# Nanobody design against the transcriptional regulator MraZ

The target is the transcriptional regulator MraZ from unclassified Chloroflexota.

Target sequence: MFIGSYEHTIDVKGRMAVPSRFREQLGEVMYVTRWLDKCLALYPESEFKKISDKLAALSQADVNARNFRRLFFSEATEVVPDKQGRINIAARLRQFAGISADDAQVIVVGVDNYIEIWALDAWNEAQDAVEENADSMAESLAKLGVF

Starting nanobody: EVQLVESGGGLVQPGGSLRLSCAASGRTSTTSMMAWFRQAPGQEREFVAGIFVHLGFTLYADSVRGRFTNSRDNSKNTLYLQMNSLRAEDTAVYYCAAQVVALFGNNTGELAYNYWGQGTLVTVSS

Predicted starting complex, target first:
Amino acid sequence: MFIGSYEHTIDVKGRMAVPSRFREQLGEVMYVTRWLDKCLALYPESEFKKISDKLAALSQADVNARNFRRLFFSEATEVVPDKQGRINIAARLRQFAGISADDAQVIVVGVDNYIEIWALDAWNEAQDAVEENADSMAESLAKLGVF
Amino acid sequence: EVQLVESGGGLVQPGGSLRLSCAASGRTSTTSMMAWFRQAPGQEREFVAGIFVHLGFTLYADSVRGRFTNSRDNSKNTLYLQMNSLRAEDTAVYYCAAQVVALFGNNTGELAYNYWGQGTLVTVSS
């Protein structure tokens, strides 16, 4: 279970230290890919395999499934932490997430079974938007039985 | 706040085509997904097509797959729905919707969307 958020930086070589609270749960091999918001998803190997298995079971005739599989896997990178516990975030993934070479401030967010990596300014904007929509989102979650 | 304004609805014969537009303004930088829904009289609002704004990945309802094309012009913050081979059952008010932050799970349900346009009427005469 990944819980909490941690401000980190990405260095000029594109490396990011993995928060110490997350390292044991992530294991030796991890996967980084684009996600649904303007952020990256970081998966432990076991969780990435669960997603891979679910996508492999989808019908090849389903155009949505076929396109999502292509998009999800084509941008995924396997990463292994170095001796200092840093992982390389590919330049194309940094560009997608809006992580600037000049201001590489990020926030690393635990989301139960996976981790999100956000540019700090994108995270702050997203959180402001959530706060502005809190009543509507609470109502939606109540209708889904979350509350 | 995000404001959504639909246009391009009208009367068309079966087999014809229409192109709907949805112009987004306001805090559009935090929008994760934009979608088209439609509602026929006496029916619940149903998902038609959506696009994950940052991924560019598009989803379609089975009933419109192959006939409708969803696309987005990021420079204009405008979502388009090209509707071809129109049928009488496509007659509905079409709504543009936007999702502020991606909700995990069902992105084809109307509860996932925070902002809605006023709608544009599409009539396909039989």

None of these binders has been made or assayed, so all structures and effects on binding are predictions.

## CDR1 and CDR2 around target Leu36 and Asp37

Trial 1 makes the swap F52Y in CDR2 (numbering runs sequentially along each chain), and the result ranks level with the parent, meaning the best design so far. Either ring rests against target Leu36, so the added hydroxyl seems tolerated without offering much. The parent keeps Phe52.

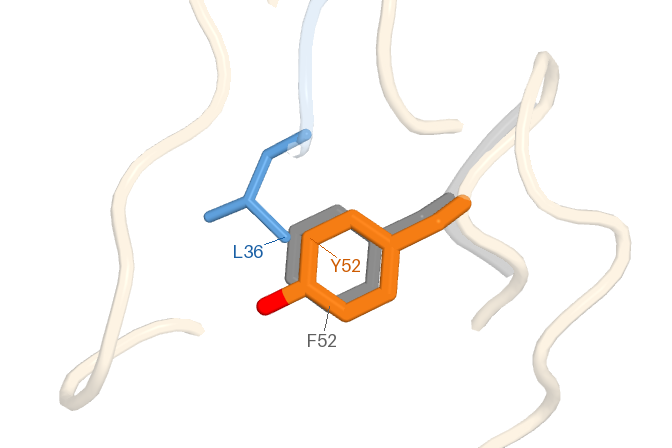
F52Y beside target Leu36, with the old side chain in gray, the new one in orange and the target residue in blue. Throughout, dashed lines are the polar contacts of just the one model drawn; the text follows the consensus of the predictions, so the two can differ.

Trial 2 pairs L55N with F57H in CDR2 and is strongly disfavored by the calculation. In the parent, Leu55 nestles among target Arg34, Trp35, Leu36, Leu71 and Phe96, while Phe57 lies against target Asn64, Asn67 and Phe68. The variant cannot be placed reliably, probably because two polar side chains are a poor match for this largely hydrophobic surface.

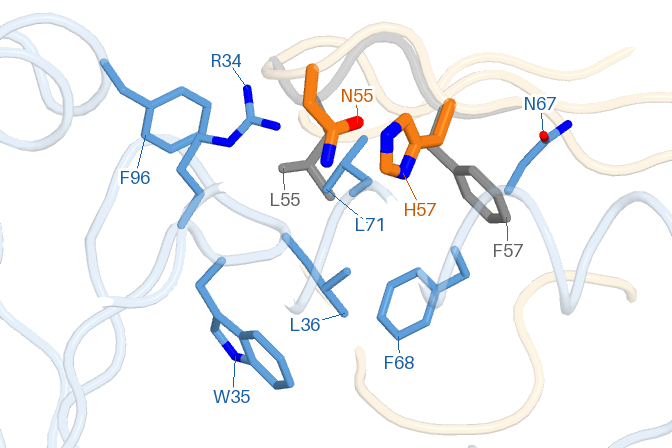
L55N and F57H laid onto the parent's pose, with target Arg34, Trp35, Leu36, Asn67, Phe68, Leu71 and Phe96.

Trial 3, T28G in CDR1, leaves the ranking essentially unchanged. Neither residue holds a steady contact with the target. Hydrogen bonds appear elsewhere, from binder Arg65 to target Asn64 and binder Asn114 to target Ser140, but they bring no net gain and the swap is not kept.

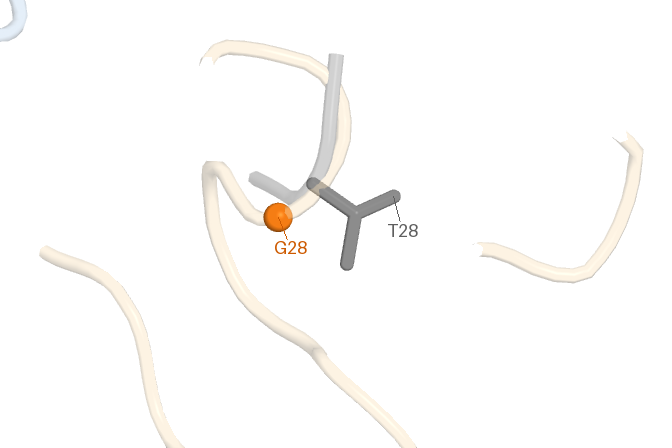
T28G, with no target residue near enough to draw.

With S32E in CDR1 and A102P in CDR3, trial 4 ranks far lower. Both parent residues hydrogen-bond to target Asp37, Ala102 through its backbone while also touching target Leu36. No dependable pose emerges. Glutamate may repel the aspartate, and proline has no backbone NH to donate, so either swap could be responsible.

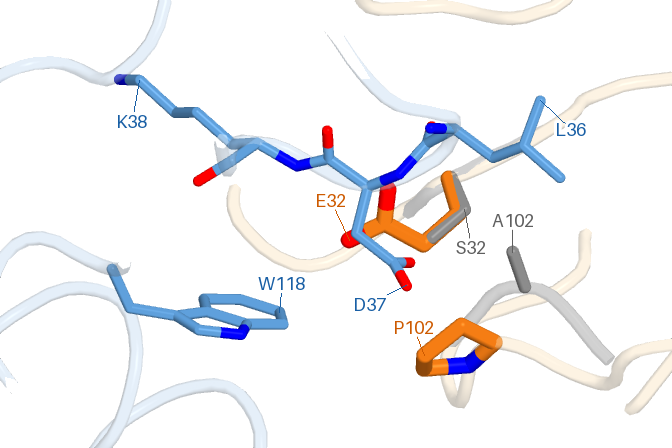
S32E and A102P laid onto the parent's pose, near target Leu36, Asp37, Lys38 and Trp118.

Trial 5 makes L55T alone, and the modelled interface deteriorates. Leucine's fit among target Trp35, Leu36, Leu71 and Phe96 gives way to an uncertain pose. Threonine, like the asparagine tried earlier, is smaller and more polar, which suggests that this pocket needs leucine's hydrophobic bulk.

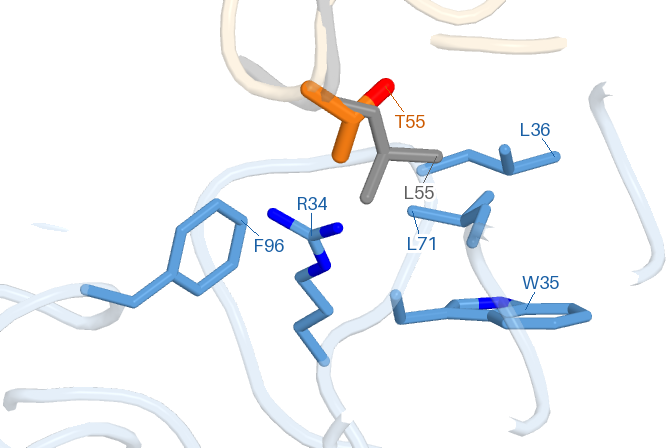
L55T among target Arg34, Trp35, Leu36, Leu71 and Phe96.

Trial 6 combines S32T and F52L, a pair computed to be unfavorable. The parent's Ser32 bonds to target Asp37 and its Phe52 leans on target Leu36, but the variant's placement is too doubtful to assign contacts. An extra methyl might crowd the bond, or losing the ring might loosen the packing; the trial cannot separate them.

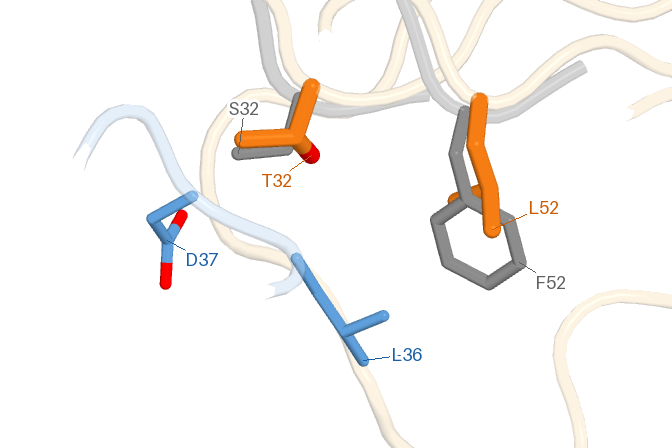
S32T and F52L next to target Leu36 and Asp37.

## CDR3 and CDR2 along the target's helices

Trial 7 brings T58P and L59G into CDR2 and A102R and L111G into CDR3, and it ranks far below the parent. Binder Leu59 had touched target Asn64, which Thr58 only grazed. Binder Ala102 had met target Leu36 and Asp37, and Leu111 had met target Ser140 and Lys143. The variant has no trustworthy pose. Plausibly the glycines strip away packing, proline strains the backbone, or arginine overfills alanine's space.

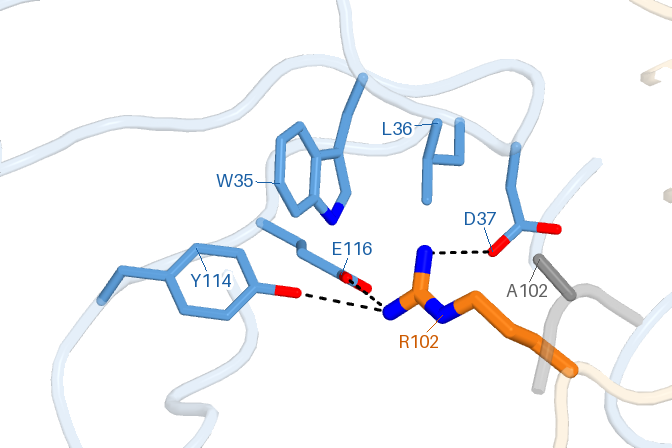
A102R with target Trp35, Leu36, Asp37, Tyr114 and Glu116.

In trial 8, the CDR3 swap G105L is favored by the calculation and enters the parent. Neither glycine nor leucine contacts the target steadily in this model. Binder Arg65 gains a hydrogen bond to target Asn64, but that also happened without benefit in trial 3, so the contacts do not explain the result. Replacing a flexible glycine may help settle the loop.

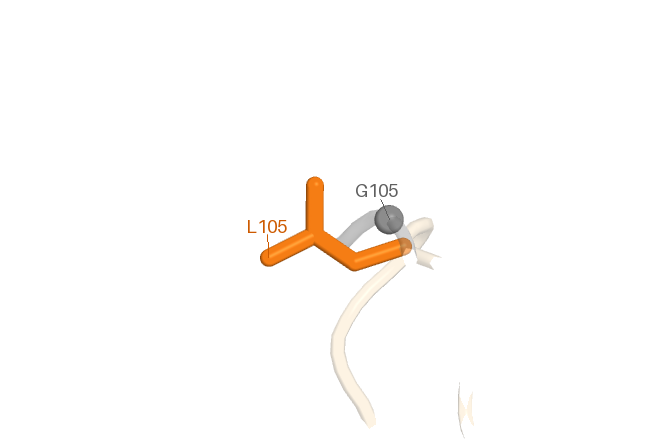
G105L, with no target residue within drawing range.

Trial 9 tries L111F with N114G, both in CDR3, and ranks lower than the new parent. Binder Phe111 keeps the backbone bond to target Ser140 and the contact with Lys143, adding some packing against Ser140. Binder Asn114 had rested on target Asn133, whereas glycine only brushes Asn133 and Ser136. A new contact between binder Tyr115 and target Asn133 evidently does not compensate.

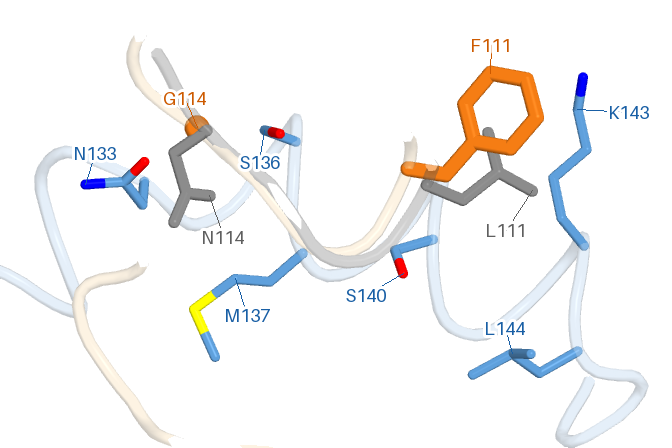
L111F and N114G along target Asn133, Ser136, Met137, Ser140, Lys143 and Leu144.

Trial 10 takes L111F by itself and is computed to be neutral, so Leu111 stays. The ring again meets target Ser140 and Lys143 with the backbone bond intact, and either hydrophobic side chain appears to serve. This points to N114G as the likely cost in trial 9.

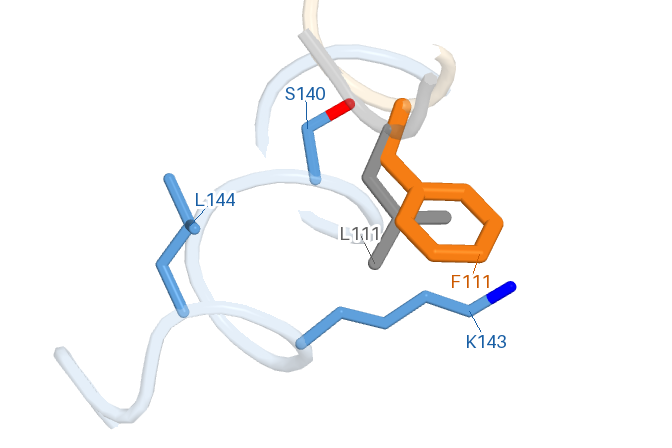
L111F beside target Ser140, Lys143 and Leu144.

Under S32T, L55Y, L59M and N114S in trial 11, the modelled interface deteriorates sharply. In the parent, Ser32 lightly touches target Leu36 and Asp37, Leu55 fills the hydrophobic pocket, and Leu59 and Asn114 meet target Asn64 and Asn133 respectively. The variant cannot be docked with any certainty. Tyrosine may be too large for the pocket, although three other swaps share the suspicion.

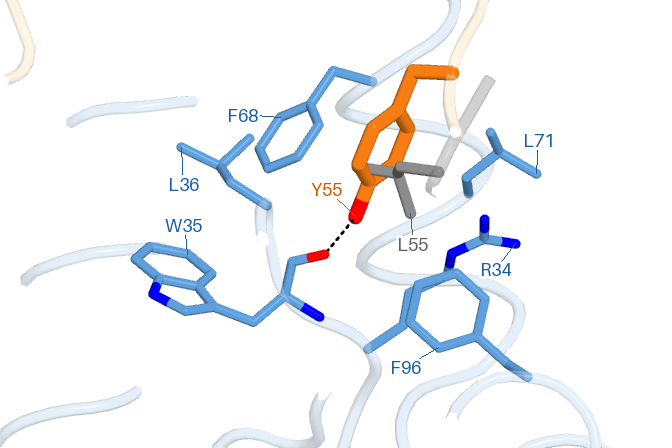
L55Y among target Arg34, Trp35, Leu36, Phe68, Leu71 and Phe96.

## The surfaces around target Phe68 and Asn133

Trial 12 combines T28G, L59Y, N107W and N114G, and the modelled interface improves; all four are carried forward. In CDR3, Asn107 had no steady contact, but Trp107 reaches target Asn64 and Phe68. Binder Tyr59 retains leucine's contact with Asn64, Gly28 remains unengaged, and Gly114 gives up target Asn133 and just skims Ser136. Elsewhere, binder Val101 shifts from target Val130 to Met137, and binder Ser29 loses its bond to target Glu125. The new aromatic packing is an attractive explanation, but no variant isolates it.

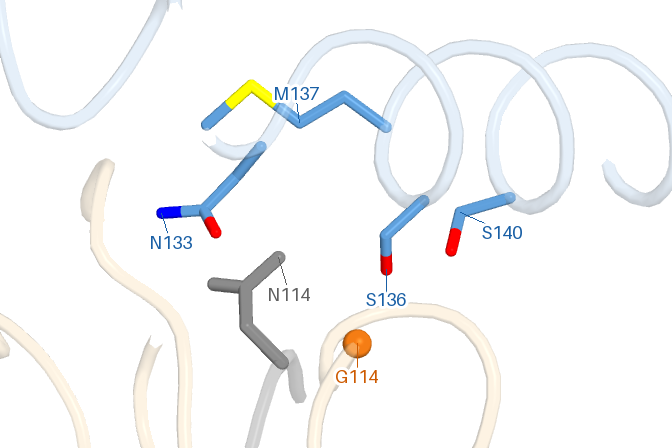
N114G near target Asn133, Ser136, Met137 and Ser140.

Trial 13, F52L in CDR2 with Y115K in CDR3, ranks higher and becomes the parent. Binder Leu52 sits against target Phe68 instead of Leu36. Binder Lys115 makes no lasting contact, giving up tyrosine's hydrogen bond and packing with target Asn133. That asparagine now bonds with the backbones of binder Val2 and Gly28, while binder Thr30 bonds to target Glu125. Removing the tyrosine may let CDR1 approach. Since F52L belonged to an unfavorable pair in trial 6, its own contribution is unclear.

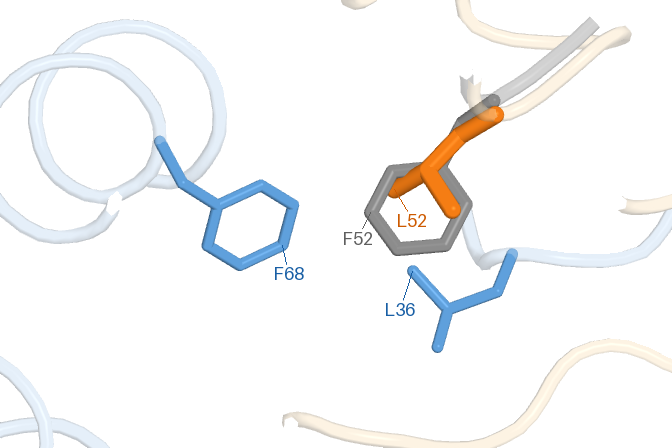
F52L with target Leu36 and Phe68.

Trial 14 introduces R27N, L52P, L105Q and G114V across the three CDRs and is computed to be highly unfavorable. In this parent, Arg27 lies against target Glu132, Leu52 against target Phe68, and Leu105 now against target Lys54 and Leu58; Gly114 grazes target Ser136 and Ser140. With no reliable pose, the causes are guesses: proline may distort CDR2, and glutamine would make a hydrophobic contact polar.

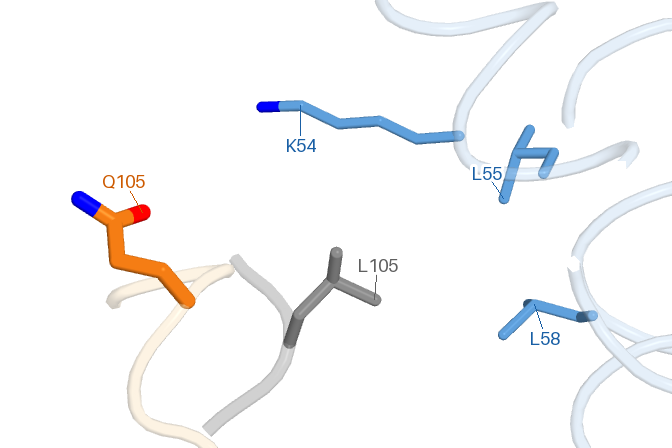
L105Q facing target Lys54, Leu55 and Leu58.

The CDR2 swaps L52H and Y59L in trial 15 are heavily disfavored by the calculation. The parent's Leu52 and Tyr59 cover target Phe68 and Asn64 respectively, and the variant finds no convincing placement. Leucine at 59 was compatible with earlier poses, so polar histidine beside Phe68 is a reasonable suspect, though it is never tested alone.

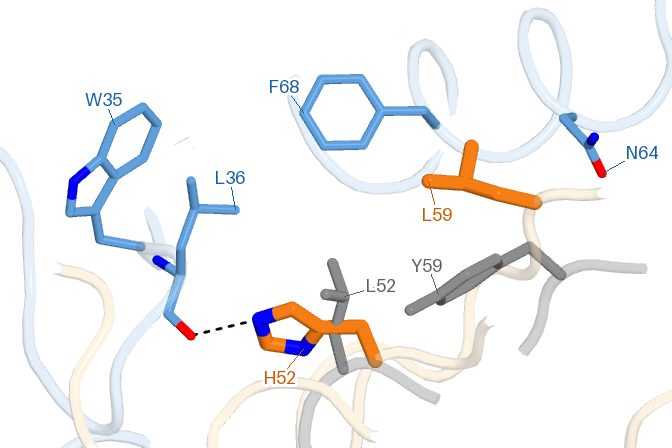
L52H and Y59L with target Trp35, Leu36, Asn64 and Phe68.

Trial 16 makes G28T in CDR1 and Q99I in CDR3, and it ranks much lower. Binder Thr28 lacks glycine's backbone bond to target Asn133, and Ile99 loses glutamine's faint touch on target Met137 and Ser140. The hydrogen bonds from binder Val2, Thr30 and Ser32 also vanish, while those from Glu1 to target Glu132 and Ser29 to target Glu125 appear. Glycine made no difference in trial 3 but may matter once CDR1 lies against Asn133; Q99I could also contribute.

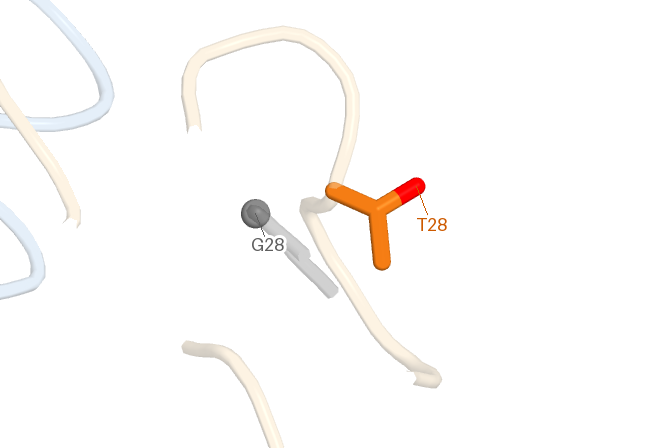
G28T with the old binder laid onto the new pose and no target residue close enough to show.

Trial 17 is the single CDR2 swap F57L, which is computed to be unfavorable. Leucine touches the same target residues as phenylalanine (Asn67, Phe68 and Leu71), so the partners alone do not explain the drop. The broader ring probably covers this helix surface more fully.

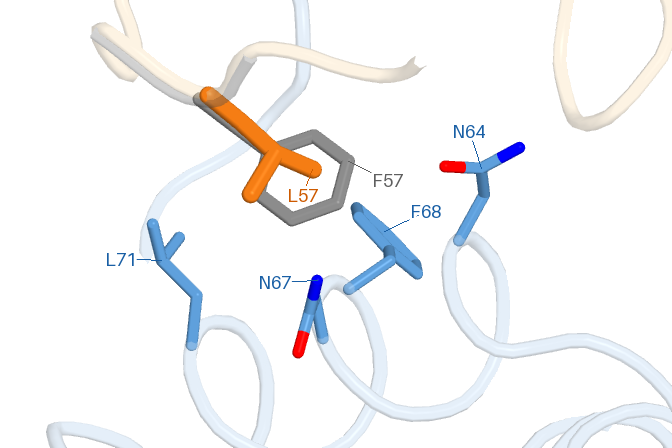
F57L against target Asn64, Asn67, Phe68 and Leu71.

With G28E, L52F, Y59L and V101I in trial 18, the modelled interface deteriorates greatly. Binder Phe52 returns from target Phe68 to Leu36, Ile101 meets target Val130 rather than Met137, and Leu59 still touches target Asn64. Binder Glu28 has no steady partner, and both backbone bonds to target Asn133 are lost, as is the Thr30 bond to target Glu125. The resemblance to trial 16 suggests that a side chain at 28 disturbs this CDR1 arrangement, though neither trial isolates it.

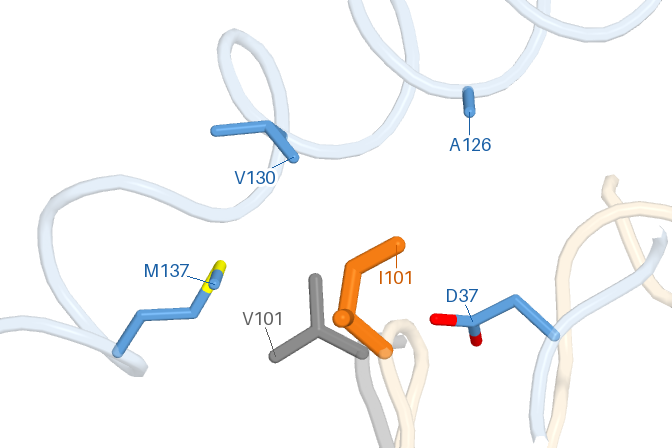
V101I with target Asp37, Ala126, Val130 and Met137.

## The interface as a whole

The best design is the one from trial 13, carrying T28G, F52L, L59Y, G105L, N107W, N114G and Y115K. It ranks far above the start, and its interface is predicted with confidence.

Final nanobody: EVQLVESGGGLVQPGGSLRLSCAASGRGSTTSMMAWFRQAPGQEREFVAGILVHLGFTYYADSVRGRFTNSRDNSKNTLYLQMNSLRAEDTAVYYCAAQVVALFLNWTGELAYGKWGQGTLVTVSS

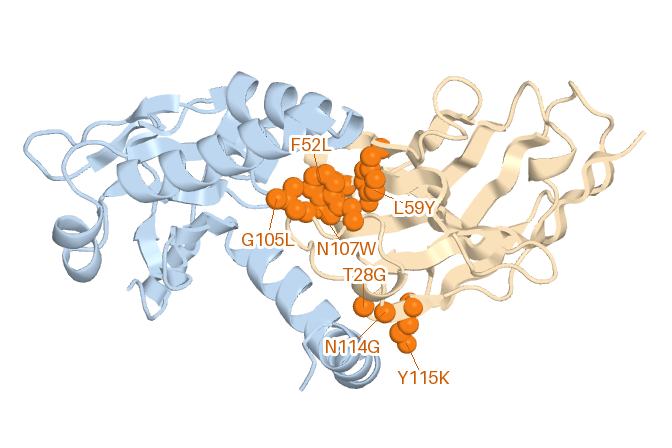
The final complex, with the target in pale blue, the binder in pale orange and side chains that differ from the start as orange spheres.

The predictions favor a binder that covers the hydrophobic surface formed by target Trp35, Leu36, Phe68, Leu71 and Phe96. Single swaps give the firmest evidence: leucine is preferred to threonine at binder position 55, and phenylalanine to leucine at 57. Binder His54, Phe104, Leu52 and Trp107 complete the cover, although the last two arrived with other swaps. Leucine is also preferred to glycine at 105, where it eventually meets target Lys54 and Leu58.

Around this core, the favored design relies on small residues and backbone hydrogen bonds. Binder Ser32 and Ala102 hold target Asp37, binder Val2 and Gly28 hold target Asn133, and framework Tyr60 and Arg65 hold target Asn64. Binder position 111 bonds to target Ser140 through its backbone and accepts leucine or phenylalanine.

The calculations argue against polar replacements at 55 and a smaller side chain at 57. More tentatively, because the evidence comes from combined swaps, they disfavor tyrosine at 55, histidine at 52 or 57, proline in the contact loops, larger residues at 32 and 102, and a side chain at 28 once CDR1 has settled against target Asn133.